User: Which surface of the tellurite resistance protein TerB from Devosia enhydra does this minibinder cover?

Target: MAKYTDVDGAMFSKRPISRNDSERLDVEAGDDPHLSVHISFMEAAVAAGMIIAHADGNASISEHRRIINLLKQHPVLRSFAVDDVAREMETHVIAFAADEATADQNAERRIADAHLTAAQFNALLGMCRSVLEADGVSNPKEVAALVRISAVRAV

Starting binder: MEEEEEEVIDELADIVIEILLRMSDEQFEEFFESLAERSPGAAERFAEVLEKRFKESDFARAPIIRRRIFLFFPKRIKRKKRRIKRKKRRR

Structure prediction before any mutation:
């Protein structure tokens, strides 16, 4: 996200949300862009992107960069510190390299444990869809991962 | 709440259907095998959504998708594709 302006006041935060911020009351994700955004939402969005990126057993550096760029374009998630997003992604990168099946399960659990509102979950699925569509050629395993992520909320 | 989740799943199904229509038979089998292996519950739920969608709409290309989905129906998803290959192929 290369365009930050003060005119985005509702989305603007002088201080990025850090991982040390404890759980906050999550009222709504619509036009309430700052303190209602839980760290859990960012963590779930990263986890979902990593599931998609690793669906065929391989993830490229460009796929990881794409996930970060999509998060920075999101009106709610762009308020998180880049270092915190990158650190969250690194935990998944390390986990997938060590044990793909376990990392995949843990990422899915992160989404479930976030207890996202319907609006937050819709935004997460929109991001996942963008990651999948950016390649122009749909990988069957990535499509399966997207469908699987969509079902996490229903359980 | 459950209606909101169903609406999200329905919108996603439209996008997935467009992608599935471009897949070869082998890619489609890989899609369902991957889904069923990782989450049999998600595979069953998705098959139900697709079945409902095809009953309610008349996609010109729906026969291909419908045939593939019915051959992989959720009750037998974990059985692999052994019995399906001979029949679902367009002869």

Model: It covers a hydrophobic helical face running through P140, V143, A144, L146 and V147, bordered by the G136–N139 loop and the charged D104, R129, K141 and R148. Residues numbered 100 or above are the target's here, and the rest are the binder's. All structures and binding effects are computed, not measured. Each variant is built on and compared with the reference, the best design so far.

User: What does V8→W/V16→F do?

Model: V8 grazes N122 and L125, while V16 rests on V143 and V147. The pair is predicted to be harmful. W8 reaches F121, S150 and R153, and F16 meets L146, V147 and S150, but L12 loses L146. The rings may crowd the binder's first helix.

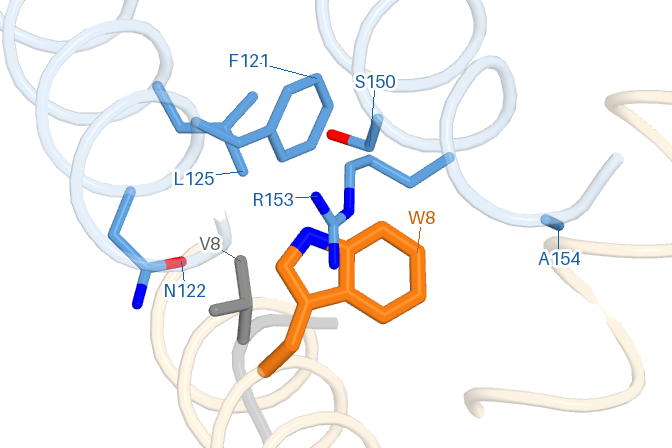
V8→W near F121, S150 and R153, with the old side chain gray, the new one orange and target residues blue. The close-ups each come from a single predicted structure, whose polar contacts are dashed; only those that persist from model to model count as bonds in the text.

User: And F31→Y/L35→I/S39→W?

Model: F31 covers P140, V143, A144 and V147, L35 touches A144, V147 and R148, and S39 meets R148. This is predicted to be very harmful, leaving no reliable binding pose. The hydrophobic face may tolerate added polarity or altered shape poorly.

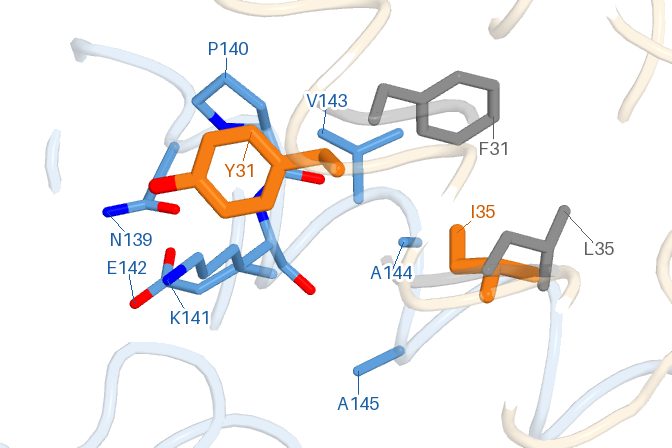
F31→Y/L35→I near P140, V143 and A144, with the variant laid onto the reference pose.

User: What about I15→E/R38→L?

Model: I15 lies against R129. R38 forms a salt bridge with D104 and touches the like-charged R148. The variant is predicted to be harmful. E15 gains a salt bridge with R129, but L38 keeps only R148, so losing D104 may outweigh that gain.

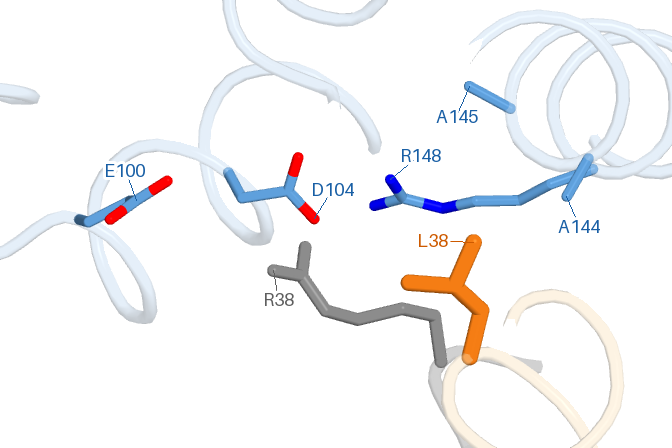
R38→L beside D104 and R148.

User: How does I19→S/E30→W fare?

Model: I19 touches V143, while E30 rests on P140 and pairs with K141's charge. Replacing both is predicted to be strongly harmful. With no dependable pose, lost packing and charge pairing are only possible causes.

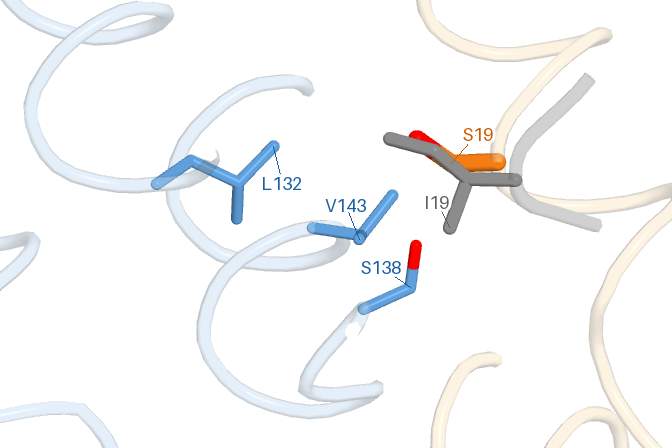
I19→S near L132, S138 and V143.

User: And E5→L/Q27→L/R38→E?

Model: E5 contacts R153, Q27 contacts P140, and R38 bridges to D104. The combination is predicted to be very harmful. The binder's placement becomes uncertain, perhaps because D104 repels E38.

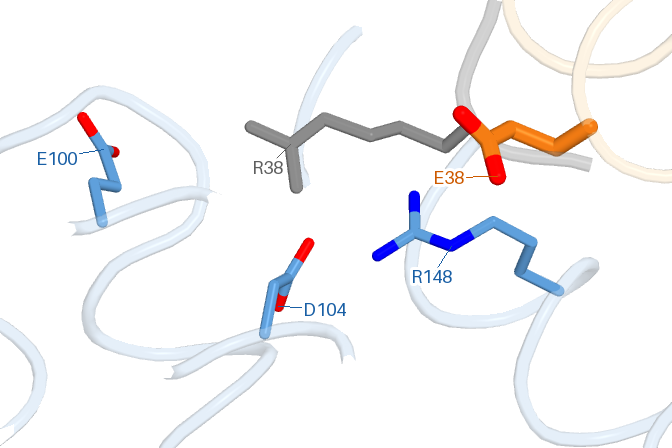
R38→E near E100, D104 and R148.

User: What happens with I19→N/E30→D?

Model: I19 sits on V143, and E30 on P140 and K141. This pair is predicted to be harmful. N19 keeps V143 and hydrogen-bonds to S138, but D30 loses the K141 salt bridge, probably because aspartate is shorter.

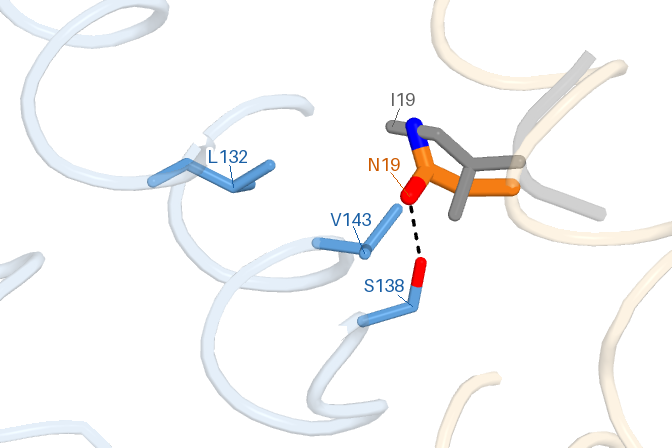
I19→N beside S138 and V143.

User: And S34→M/R38→E?

Model: S34 touches K141, while R38 sits by D104 and R148. The change is predicted to be severely harmful, with no trustworthy pose. Both variants containing E38 behave this way, which suggests repulsion from D104 without isolating it.

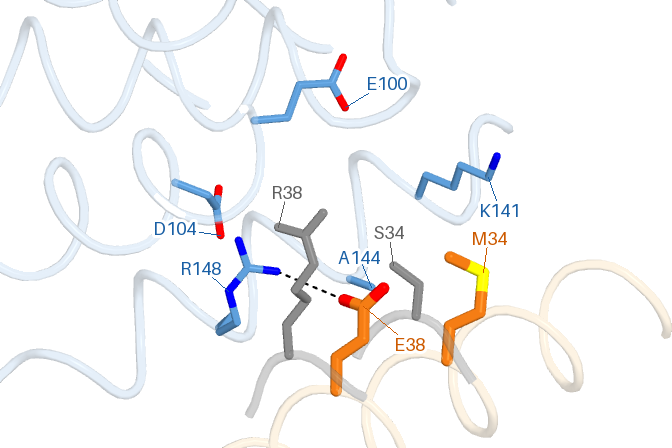
S34→M/R38→E near D104, K141 and R148.

User: What about I15→K/R38→Y?

Model: These replace the side chains resting on R129 and pairing with D104, and are predicted to be harmful. K15 keeps R129 and forms a salt bridge with E133. Y38 touches D104 and R148, but neutral contact may be a poor substitute for charge pairing.

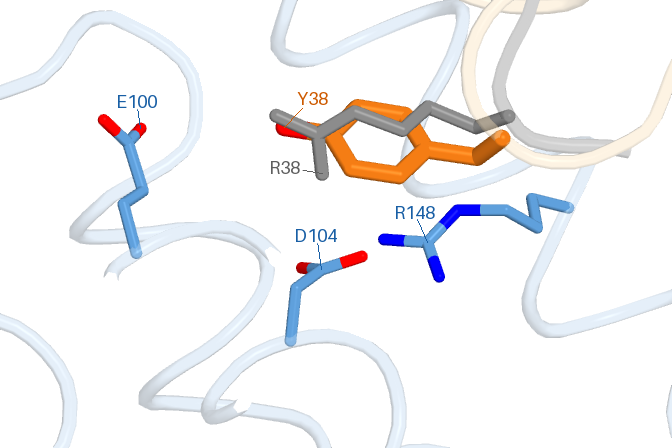
R38→Y beside D104 and R148.

User: How does M23→Y/A42→V fare?

Model: M23, in a binder loop, touches P140 and V143, while A42, in the third helix, skims R148 and A151. The pair is predicted to be helpful and becomes the reference. Y23 keeps P140 and hydrogen-bonds to the S138 backbone, and V42 settles against A151, although L35 loses A144. The added hydrogen bond, the fuller packing or both may account for the gain.

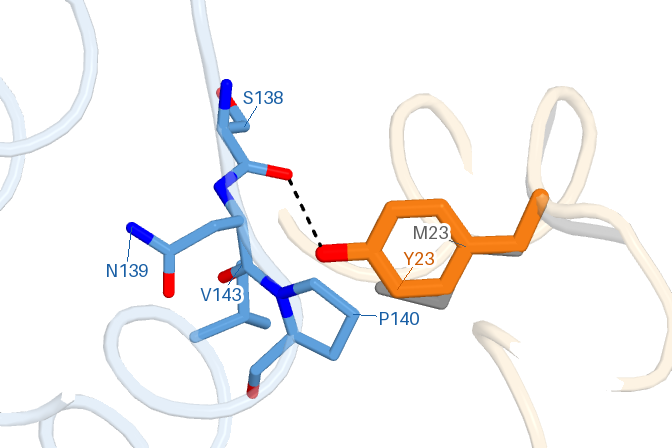
M23→Y near S138, P140 and V143.

User: And E4→A/L12→M/R68→K?

Model: E4 hardly reaches A118 and R153, L12 contacts L146 and S150, and R68 has no lasting target contact. Together the substitutions are predicted to be helpful, and all carry forward. M12 keeps leucine's partners and adds L125, L35 regains A144, and neither A4 nor K68 engages the target. Methionine's flexible reach is a plausible reason, though it is not tested alone.

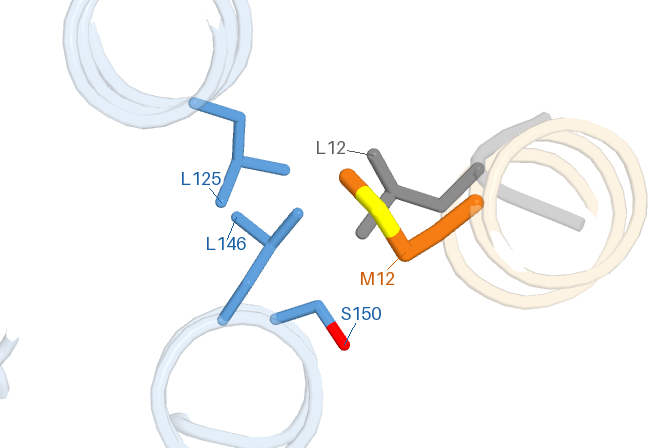
L12→M among L125, L146 and S150.

User: What does M1→S/I19→Q do?

Model: M1 has no stable target partner, and I19 now touches S138 and V143. This variant is predicted to be helpful and takes over as the reference. S1 stays free, while Q19 hydrogen-bonds to the backbone of G136 and S138. V8 gains S150, though packing lapses between M12 and L125, V16 and V143, and E30 and K141. Glutamine's long amide side chain seems to suit the target's loop.

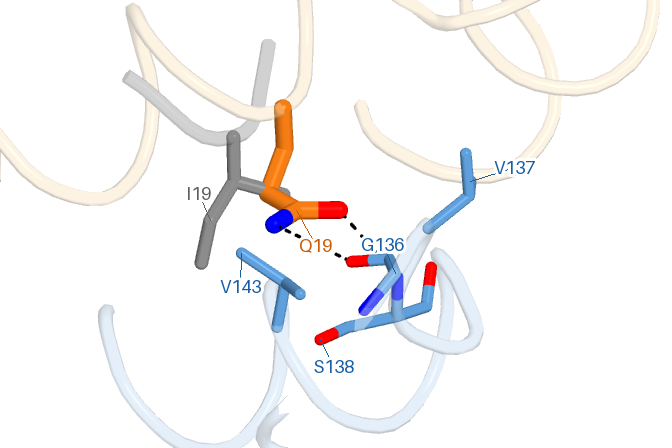
I19→Q beside G136, V137 and S138.

User: What about I15→E/R38→K?

Model: I15 still touches R129, and R38 contacts A101, D104 and R148. The substitutions are predicted to be harmful. E15 pairs with R129 and touches L132, and R22 and S39 gain hydrogen bonds, but K38 keeps only R148 and V8 loses S150. Positive charge alone apparently cannot replace arginine's reach to D104, though E15 may share the blame.

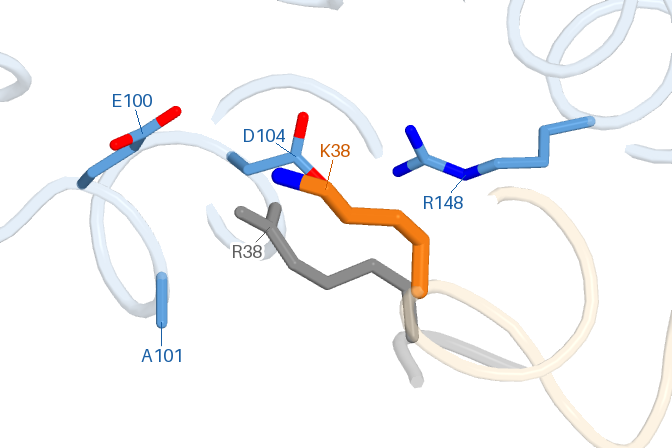
R38→K near A101, D104 and R148.

User: And E18→P/R53→V?

Model: Neither helical residue contacts the target consistently. Changing them is predicted to be harmful. The replacements also stay clear, while M12 gains L125 and V147 and V16 regains V143. These contacts do not explain the result, but proline may disrupt the first helix.

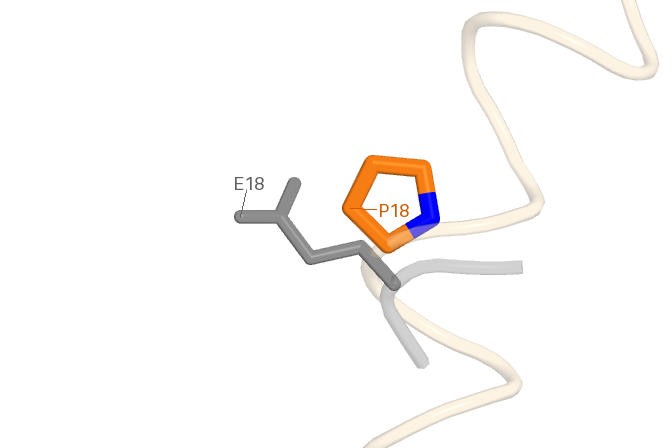
E18→P, with no target residue close enough to draw.

User: How does Q19→T/P63→R fare?

Model: Q19 bonds to G136 and S138, whereas P63 has no regular target partner. The pair is predicted to be harmful. T19 merely brushes V143 and R63 stays free. Threonine seems too short for the loop bonds, and new contacts from I9 to A151 and from M12 to L125 and V147 apparently fail to compensate.

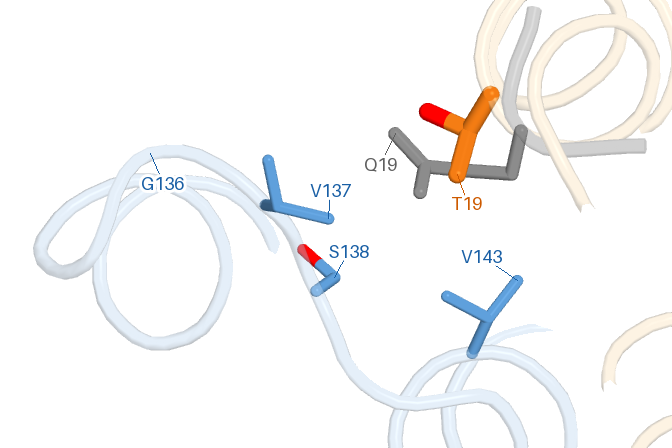
Q19→T near G136, S138 and V143.

User: What about E11→D/R22→Y/F31→Q?

Model: E11 forms a salt bridge with R129, R22 touches V137, and F31 covers V143, A144 and V147. This set is predicted to be highly harmful, and no convincing pose emerges. A polar glutamine on the hydrophobic face is a likely cause, though the other substitutions may contribute.

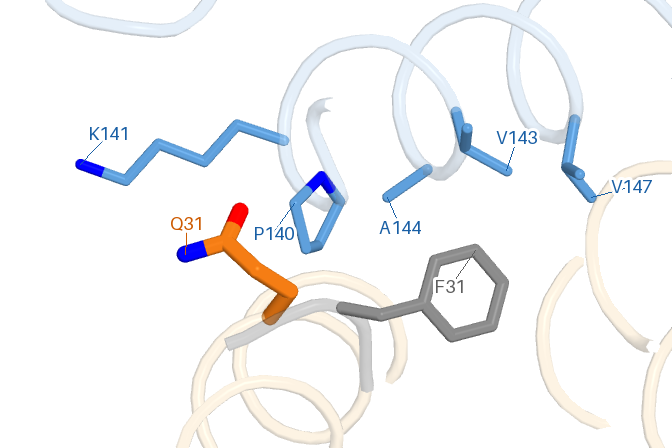
F31→Q near V143, A144 and V147.

User: And E5→L/D14→L?

Model: E5 only grazes R153, and D14 lacks a persistent target contact. The variant is predicted to be harmful. L5 meets A154, L14 stays free, and M12, V16 and R22 gain contacts, which leaves the result unexplained. Exposed leucines or lost negative charge might be responsible.

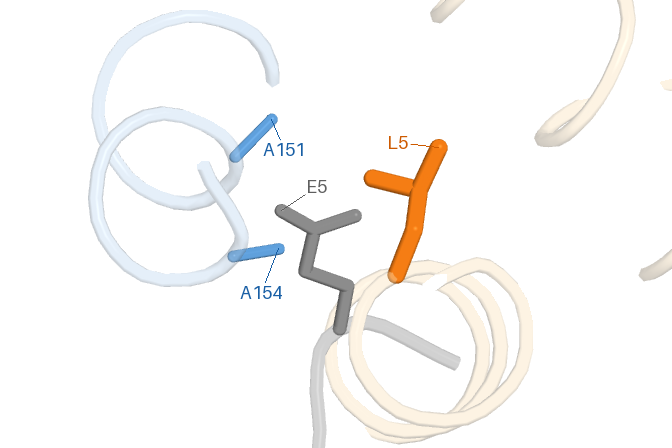
E5→L near A151 and A154, with the old binder laid onto the new pose.

User: Which design comes out best?

Model: The one carrying M1→S/E4→A/L12→M/I19→Q/M23→Y/A42→V/R68→K. It is predicted to be far better than the start, with a confidently modelled interface.

Its sequence: SEEAEEEVIDEMADIVIEQLLRYSDEQFEEFFESLAERSPGVAERFAEVLEKRFKESDFARAPIIRRKIFLFFPKRIKRKKRRIKRKKRRR

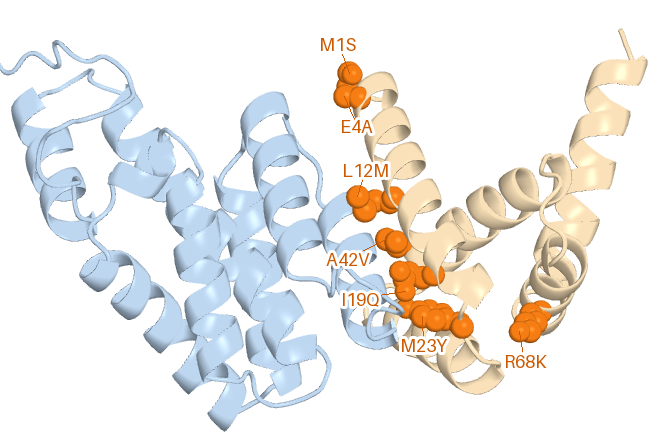
The whole final complex, with the target pale blue, the binder pale orange and side chains that differ from the start as orange spheres.

User: What does this target want from a binder?

Model: The predictions favor a hydrophobic center: F31 over V143, A144 and V147, with L35 and F46 also on V147, M12 on L146, and V42 on A151. Along the target's loop, they favor side chains long enough to hydrogen-bond to its backbone, namely Q19 and Y23. At the charged rim, they favor R38 against D104, and E11 with I15 against R129.

They disfavor large rings at 8 and 16, more polar side chains at 31, short polar ones at 19, replacing E30 or R38, and proline within the first helix. Because every variant combines substitutions, each single-position preference remains an inference.